# A nanobody against the MPN domain of Noc_0236

The nanobody covers a mostly helical surface, part hydrophobic and part charged, on the MPN domain of the UPF0758 protein Noc_0236 from Nitrosococcus oceani. All structures and binding outcomes here are computed predictions, not measurements.

Target sequence: VLTDPQTTQRYLVARLRAYPFEVFSCLFLDNRHRVLAFEELFRGTIDGASVHPREVLKRALAHNAAAVILAHNHPSGVAEPSRADECITQRLKEALALVDIRVLDHIIVGDGETLSFAERGLL

Starting nanobody (VHH) sequence: QLQLVESGGGLVQAGGSLRLSCTASGSAKAMGWFRQGPGKEREFVAVILVRYGETYYVDSVKGRFTISRDNAKNTLYLQMNSLKSEDTAVYYCAAIVDVAYPRKYWGKGTRVTVSS

Residues are numbered sequentially along each chain, without an antibody scheme. Substitutions are always in the binder, and each mutant is made from and compared with the parent, the best design so far.

## 1. V97->L

Binder V97 has no lasting contact with the target. Does a longer leucine make a difference?

Prediction: The modelled interaction is about the same, and the parent stays. Leucine finds no steady partner either, which probably explains the indifference.

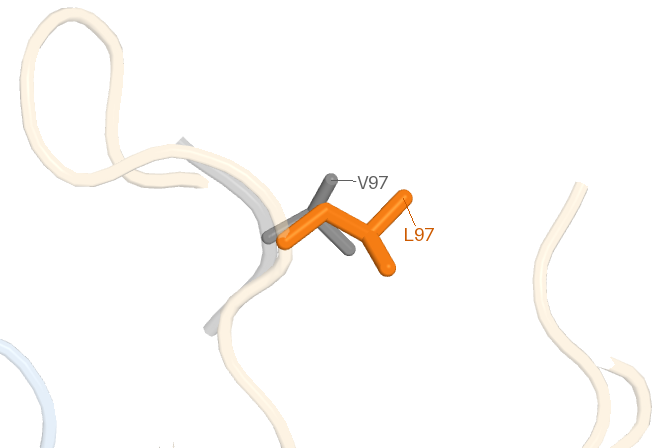
V97->L, with the old side chain gray and the new one orange; target residues, blue in close-ups, are too distant to appear here. Throughout, dashed lines are the polar contacts of just the one model drawn; the text goes by what most predictions agree on, which may be fewer bonds.

## 2. Y52->F

Binder Y52 rests against target R91. What happens without its hydroxyl?

Prediction: The substitution is predicted to be harmless, though it brings no clear gain and is not kept. Phenylalanine meets target C87, R91 and E94, suggesting that the ring suffices for packing here.

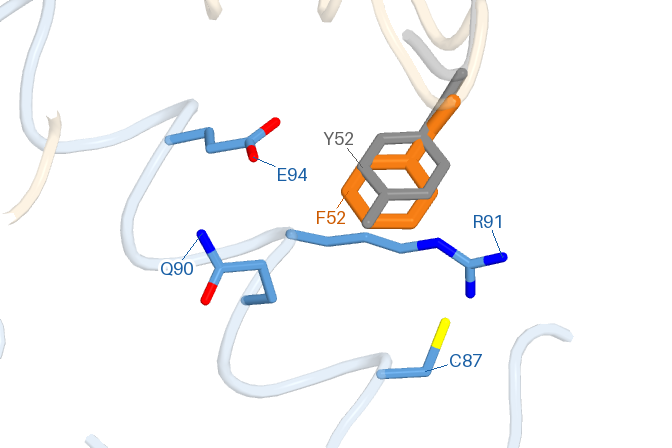
Y52->F beside target C87, Q90, R91 and E94.

## 3. Y56->F

Binder Y56 lies against target P53 and R54. Does this tyrosine need its hydroxyl?

Prediction: Predicted binding is essentially unchanged, so the parent keeps tyrosine. Phenylalanine holds both contacts and adds target L57 and A95, without evident benefit. The hydroxyl appears dispensable.

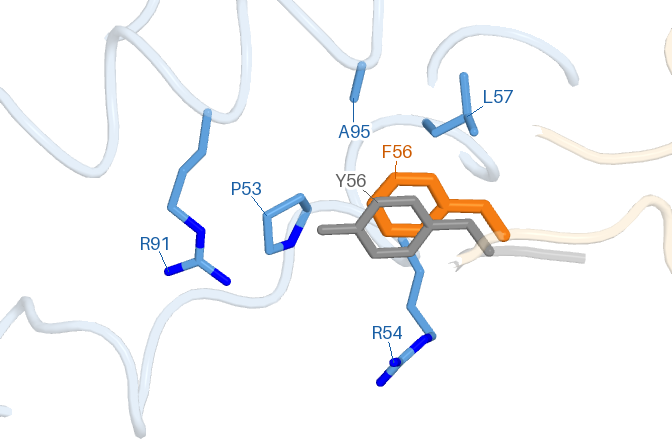
Y56->F among target P53, R54, L57, R91 and A95.

## 4. E54->W

Binder E54 forms a salt bridge with target R91. How does a large aromatic side chain compare?

Prediction: This mutant is predicted to bind far worse and cannot be placed reliably on the target. Tryptophan removes the charge that paired with the arginine, and its bulk may also be hard to accommodate.

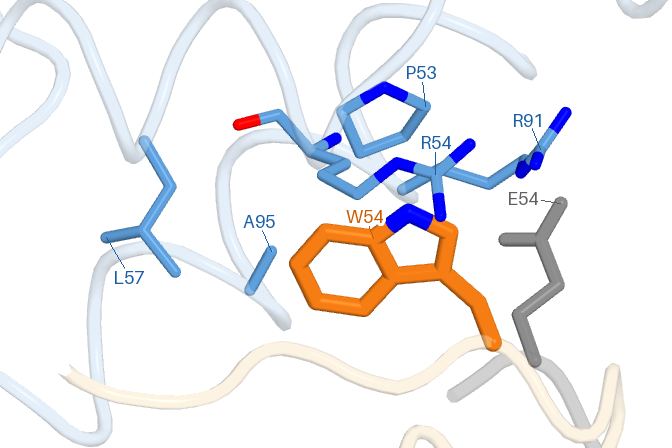
E54->W with target P53, R54, L57, R91 and A95.

## 5. I96->V

Binder I96 touches target A97 and L98. What does trimming one carbon do?

Prediction: Affinity is expected to stay about level, and isoleucine remains. Valine reaches the same residues, so the extra carbon seems to contribute little.

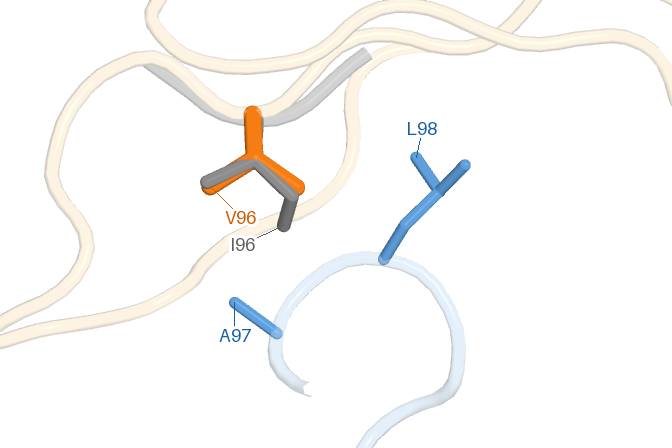
I96->V next to target A97 and L98.

## 6. K29->H + Y52->H + Y56->Q

Binder K29 grazes target E94, while binder Y52 contacts target R91 and binder Y56 covers target P53 and R54. How do two histidines and a glutamine fare?

Prediction: Predicted binding is much weaker, with no dependable pose. Replacing both tyrosines with smaller polar residues may cost packing, but no single substitution can be blamed.

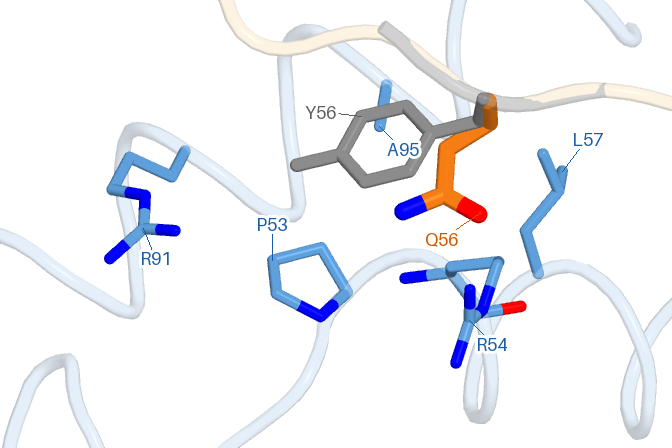
Y56->Q, with the mutant laid onto the parent's pose, near target P53, R54, L57, R91 and A95.

## 7. K104->R

Binder K104 leans on target L98, hydrogen-bonds to its backbone and forms a salt bridge with target D100. Does the kind of positive side chain matter?

Prediction: Arginine is expected to enhance affinity, and this mutant becomes the parent. It keeps both interactions with target L98 and packs against D100, though the salt bridge is gone. Its broad, flat guanidinium group may fit this helix end better than lysine's amine.

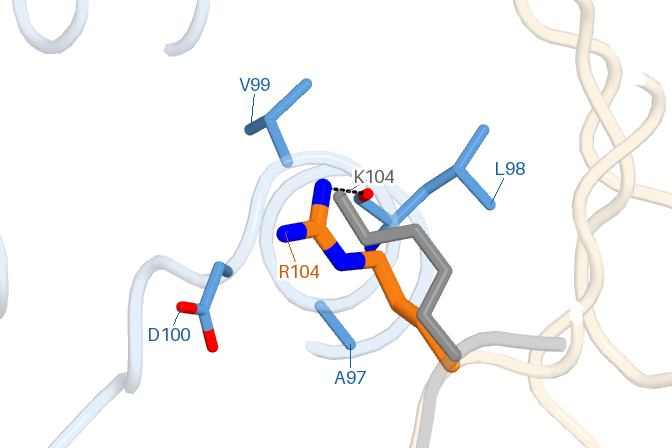
K104->R alongside target A97, L98, V99 and D100.

## 8. R104->E

Binder R104 now hydrogen-bonds to the backbone of target L98 and lies against L98 and D100. What follows from reversing its charge?

Prediction: The modelled interaction gets far weaker, and no convincing complex emerges. Glutamate cannot donate that hydrogen bond and is probably repelled by target D100. Arginine stays.

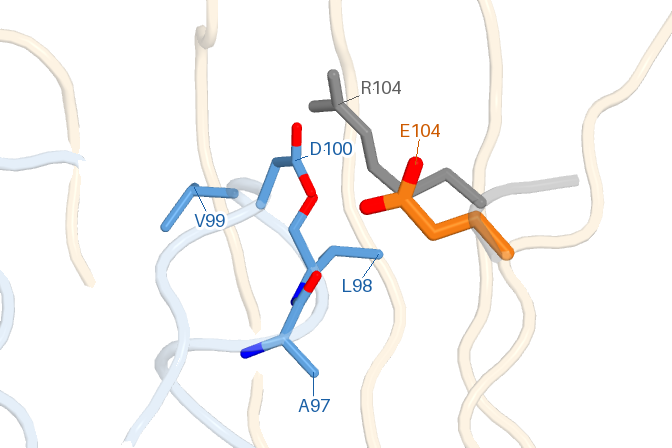
R104->E alongside target A97, L98, V99 and D100.

## 9. V47->Y + Y52->Q + P102->Y

Binder V47 contacts target L98, binder Y52 contacts target R91, and binder P102 just brushes target A97. What comes of adding two rings and removing another?

Prediction: The combination is predicted to be very harmful, despite new contacts. Binder Y47 reaches target L57, A95 and L98, and binder Y102 meets target A97 and R102 while hydrogen-bonding to the backbone of V103. Binder Q52 still touches target R91, and binder L49 gains target P53. These contacts do not explain the loss.

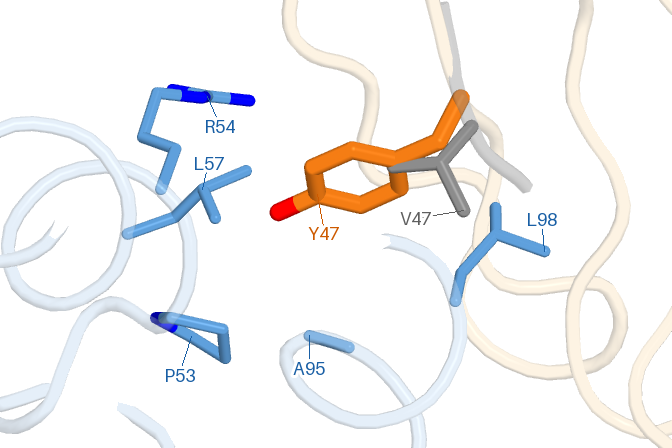
V47->Y among target P53, R54, L57, A95 and L98.

## 10. E54->D

In the current parent, binder E54 touches target P53 as well as pairing with R91. How does a shorter acid perform?

Prediction: Predicted binding is stronger, and aspartate joins R104 in the parent. The salt bridge survives while the proline contact disappears. With one fewer rotatable bond, aspartate may give up less freedom to make the same charge pair.

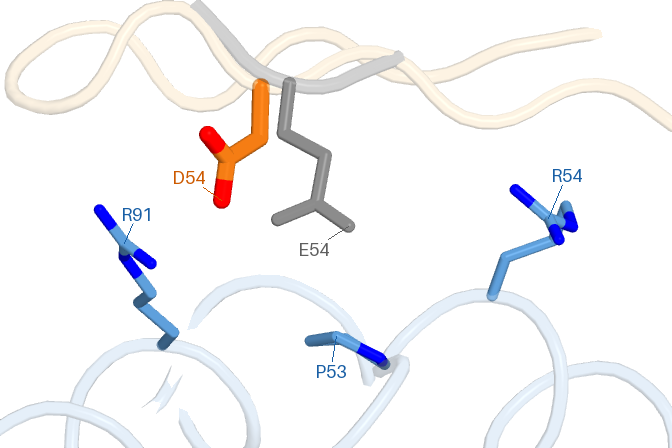
E54->D near target P53, R54 and R91.

## 11. Y56->W

Binder Y56 now sits against target P53, R54 and A95. What does a larger ring system do?

Prediction: Tryptophan is expected to reduce affinity and is not kept. It retains those neighbors and adds target L57, but binder F34 loses touch with target V99. The extra bulk may disturb adjacent packing.

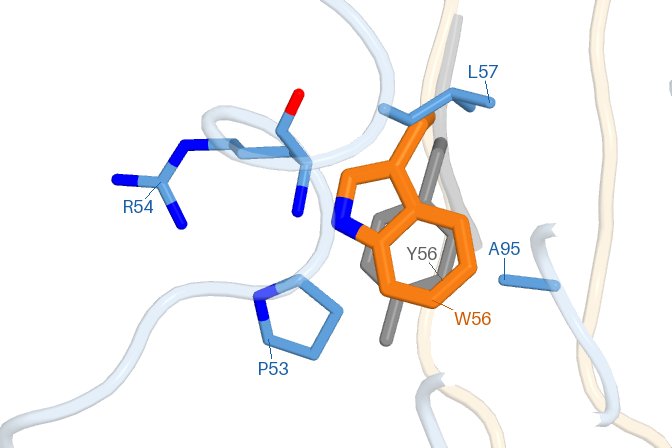
Y56->W with target P53, R54, L57 and A95.

## 12. Y52->N

Binder Y52 spans target Q90, R91 and E94 in this parent. What if a small amide takes its place?

Prediction: The mutant is predicted to bind much worse, and its position on the target is uncertain. Since phenylalanine is tolerated here, the likely loss is the ring, a broad surface for the carbon stems of these long polar side chains.

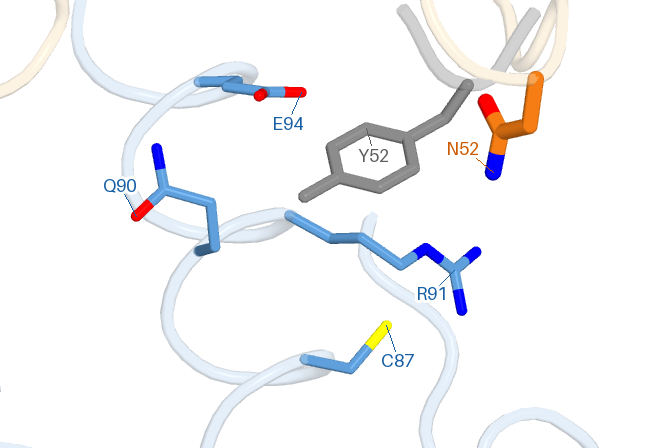
Y52->N beside target C87, Q90, R91 and E94.

## 13. D54->E + Y56->I + A94->K

Binder D54 pairs with target R91, binder Y56 contacts target P53, R54 and A95, and binder A94 hardly reaches target L98. What is the effect of changing all three?

Prediction: The modelled interaction gets much weaker. Binder E54 keeps the salt bridge and regains target P53, while binder I56 touches target R54 and L57. Binder K94 pairs with target D100 and takes over the packing and backbone hydrogen bond at L98 from binder R104. Target L98 also loses binder F34 and gains binder A30. The lysine may compete with the arginine, although its effect is not isolated.

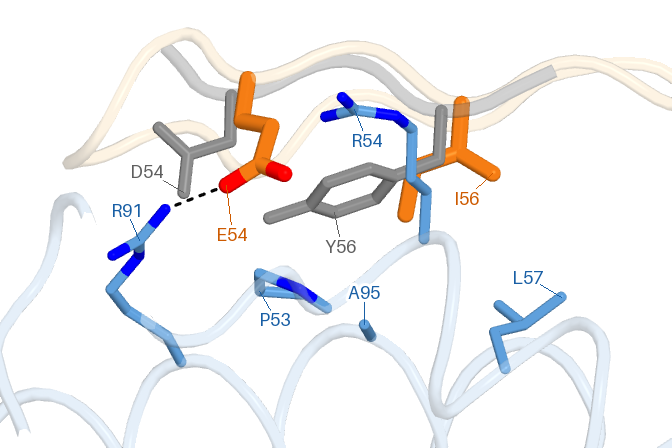
Y56->I + D54->E among target P53, R54, L57, R91 and A95.

## 14. A30->S + L49->E + Y52->N

Binder A30 skims target E94 and L98, binder L49 nestles against target R91, E94 and A95, and binder Y52 covers target Q90, R91 and E94. How does a more polar set behave?

Prediction: It is expected to reduce affinity sharply, leaving no trustworthy pose. Y52->N alone is already very damaging. An acid near target E94 might add repulsion, but this mutant cannot show that.

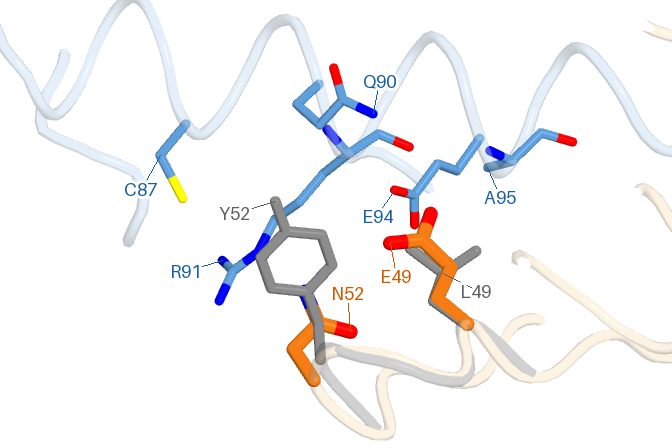
L49->E + Y52->N, overlaid on the parent's pose, with target C87, Q90, R91, E94 and A95.

## 15. Y52->F + D98->S + Y101->R

Binder Y52 lies across target Q90, R91 and E94, whereas binder D98 and Y101 have no consistent target partners. What happens when they change together?

Prediction: The trio is predicted to be helpful, and all three substitutions enter the parent. Phenylalanine keeps the same neighbors, and neither the serine nor the arginine makes steady contact. The contacts leave the gain unexplained, so credit belongs to the combination.

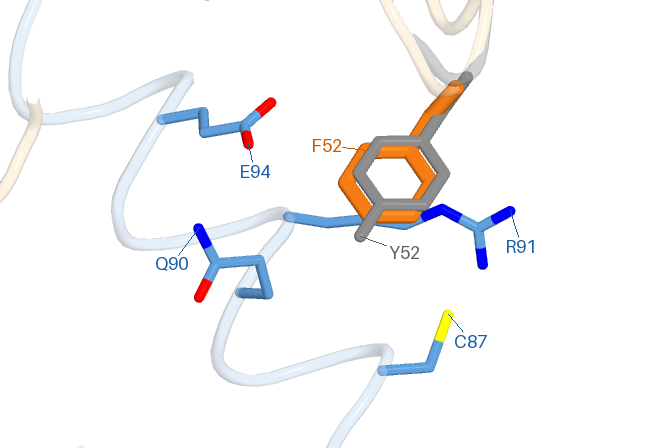
Y52->F against target C87, Q90, R91 and E94.

## 16. L49->V + F52->I + V99->K

Binder L49 touches target R91, E94 and A95, binder F52 touches target Q90, R91 and E94, and binder V99 touches target K93 and E94. How do two smaller hydrophobic residues and a lysine compare?

Prediction: Predicted binding is far weaker, with no reliable placement, and the parent stands. All three positions border target E94, so together the substitutions may disrupt packing along that helix.

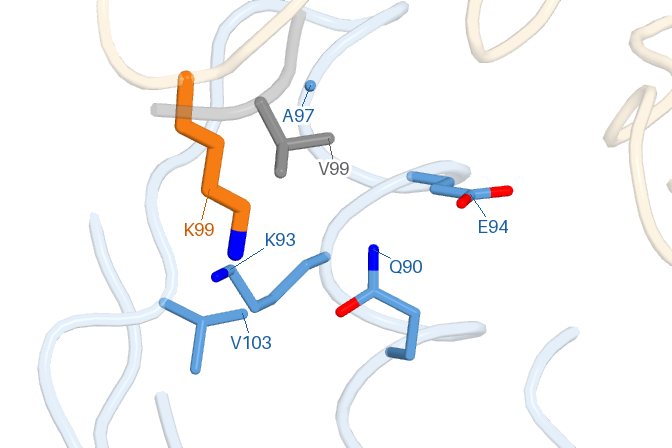
V99->K, superimposed on the parent's pose, near target Q90, K93, E94, A97 and V103.

## What does this target want from a binder?

The best design of the series is mutant 15, which carries Y52->F + E54->D + D98->S + Y101->R + K104->R. It is predicted to bind far better than the start, with a confidently modelled interface.

Final sequence: QLQLVESGGGLVQAGGSLRLSCTASGSAKAMGWFRQGPGKEREFVAVILVRFGDTYYVDSVKGRFTISRDNAKNTLYLQMNSLKSEDTAVYYCAAIVSVARPRRYWGKGTRVTVSS

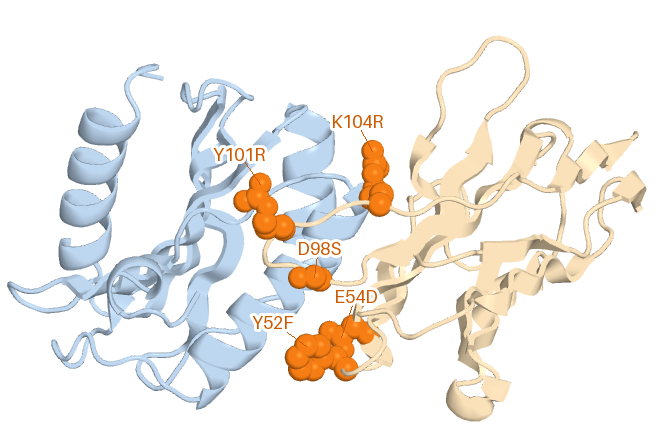
The final complex, with the target pale blue, the binder pale orange and side chains that differ from the start as orange spheres.

The predictions favor a hydrophobic center, where binder F34, F44, V47, L49 and I96 together cover target L57, A95, A97, L98 and V99. Around it, binder R51, D54 and D59 form salt bridges with target E94, R91 and K58, respectively. Only the pair with R91 is probed here, and it favors aspartate over glutamate.

Elsewhere in the binder, the predictions favor phenylalanine or tyrosine at 52 and 56, isoleucine or valine at 96, and arginine at 104 to hydrogen-bond to the backbone of target L98. They argue against asparagine at 52, tryptophan at 54 or 56, and glutamate at 104. Extra contacts alone do not improve predicted binding, especially when existing ones are displaced.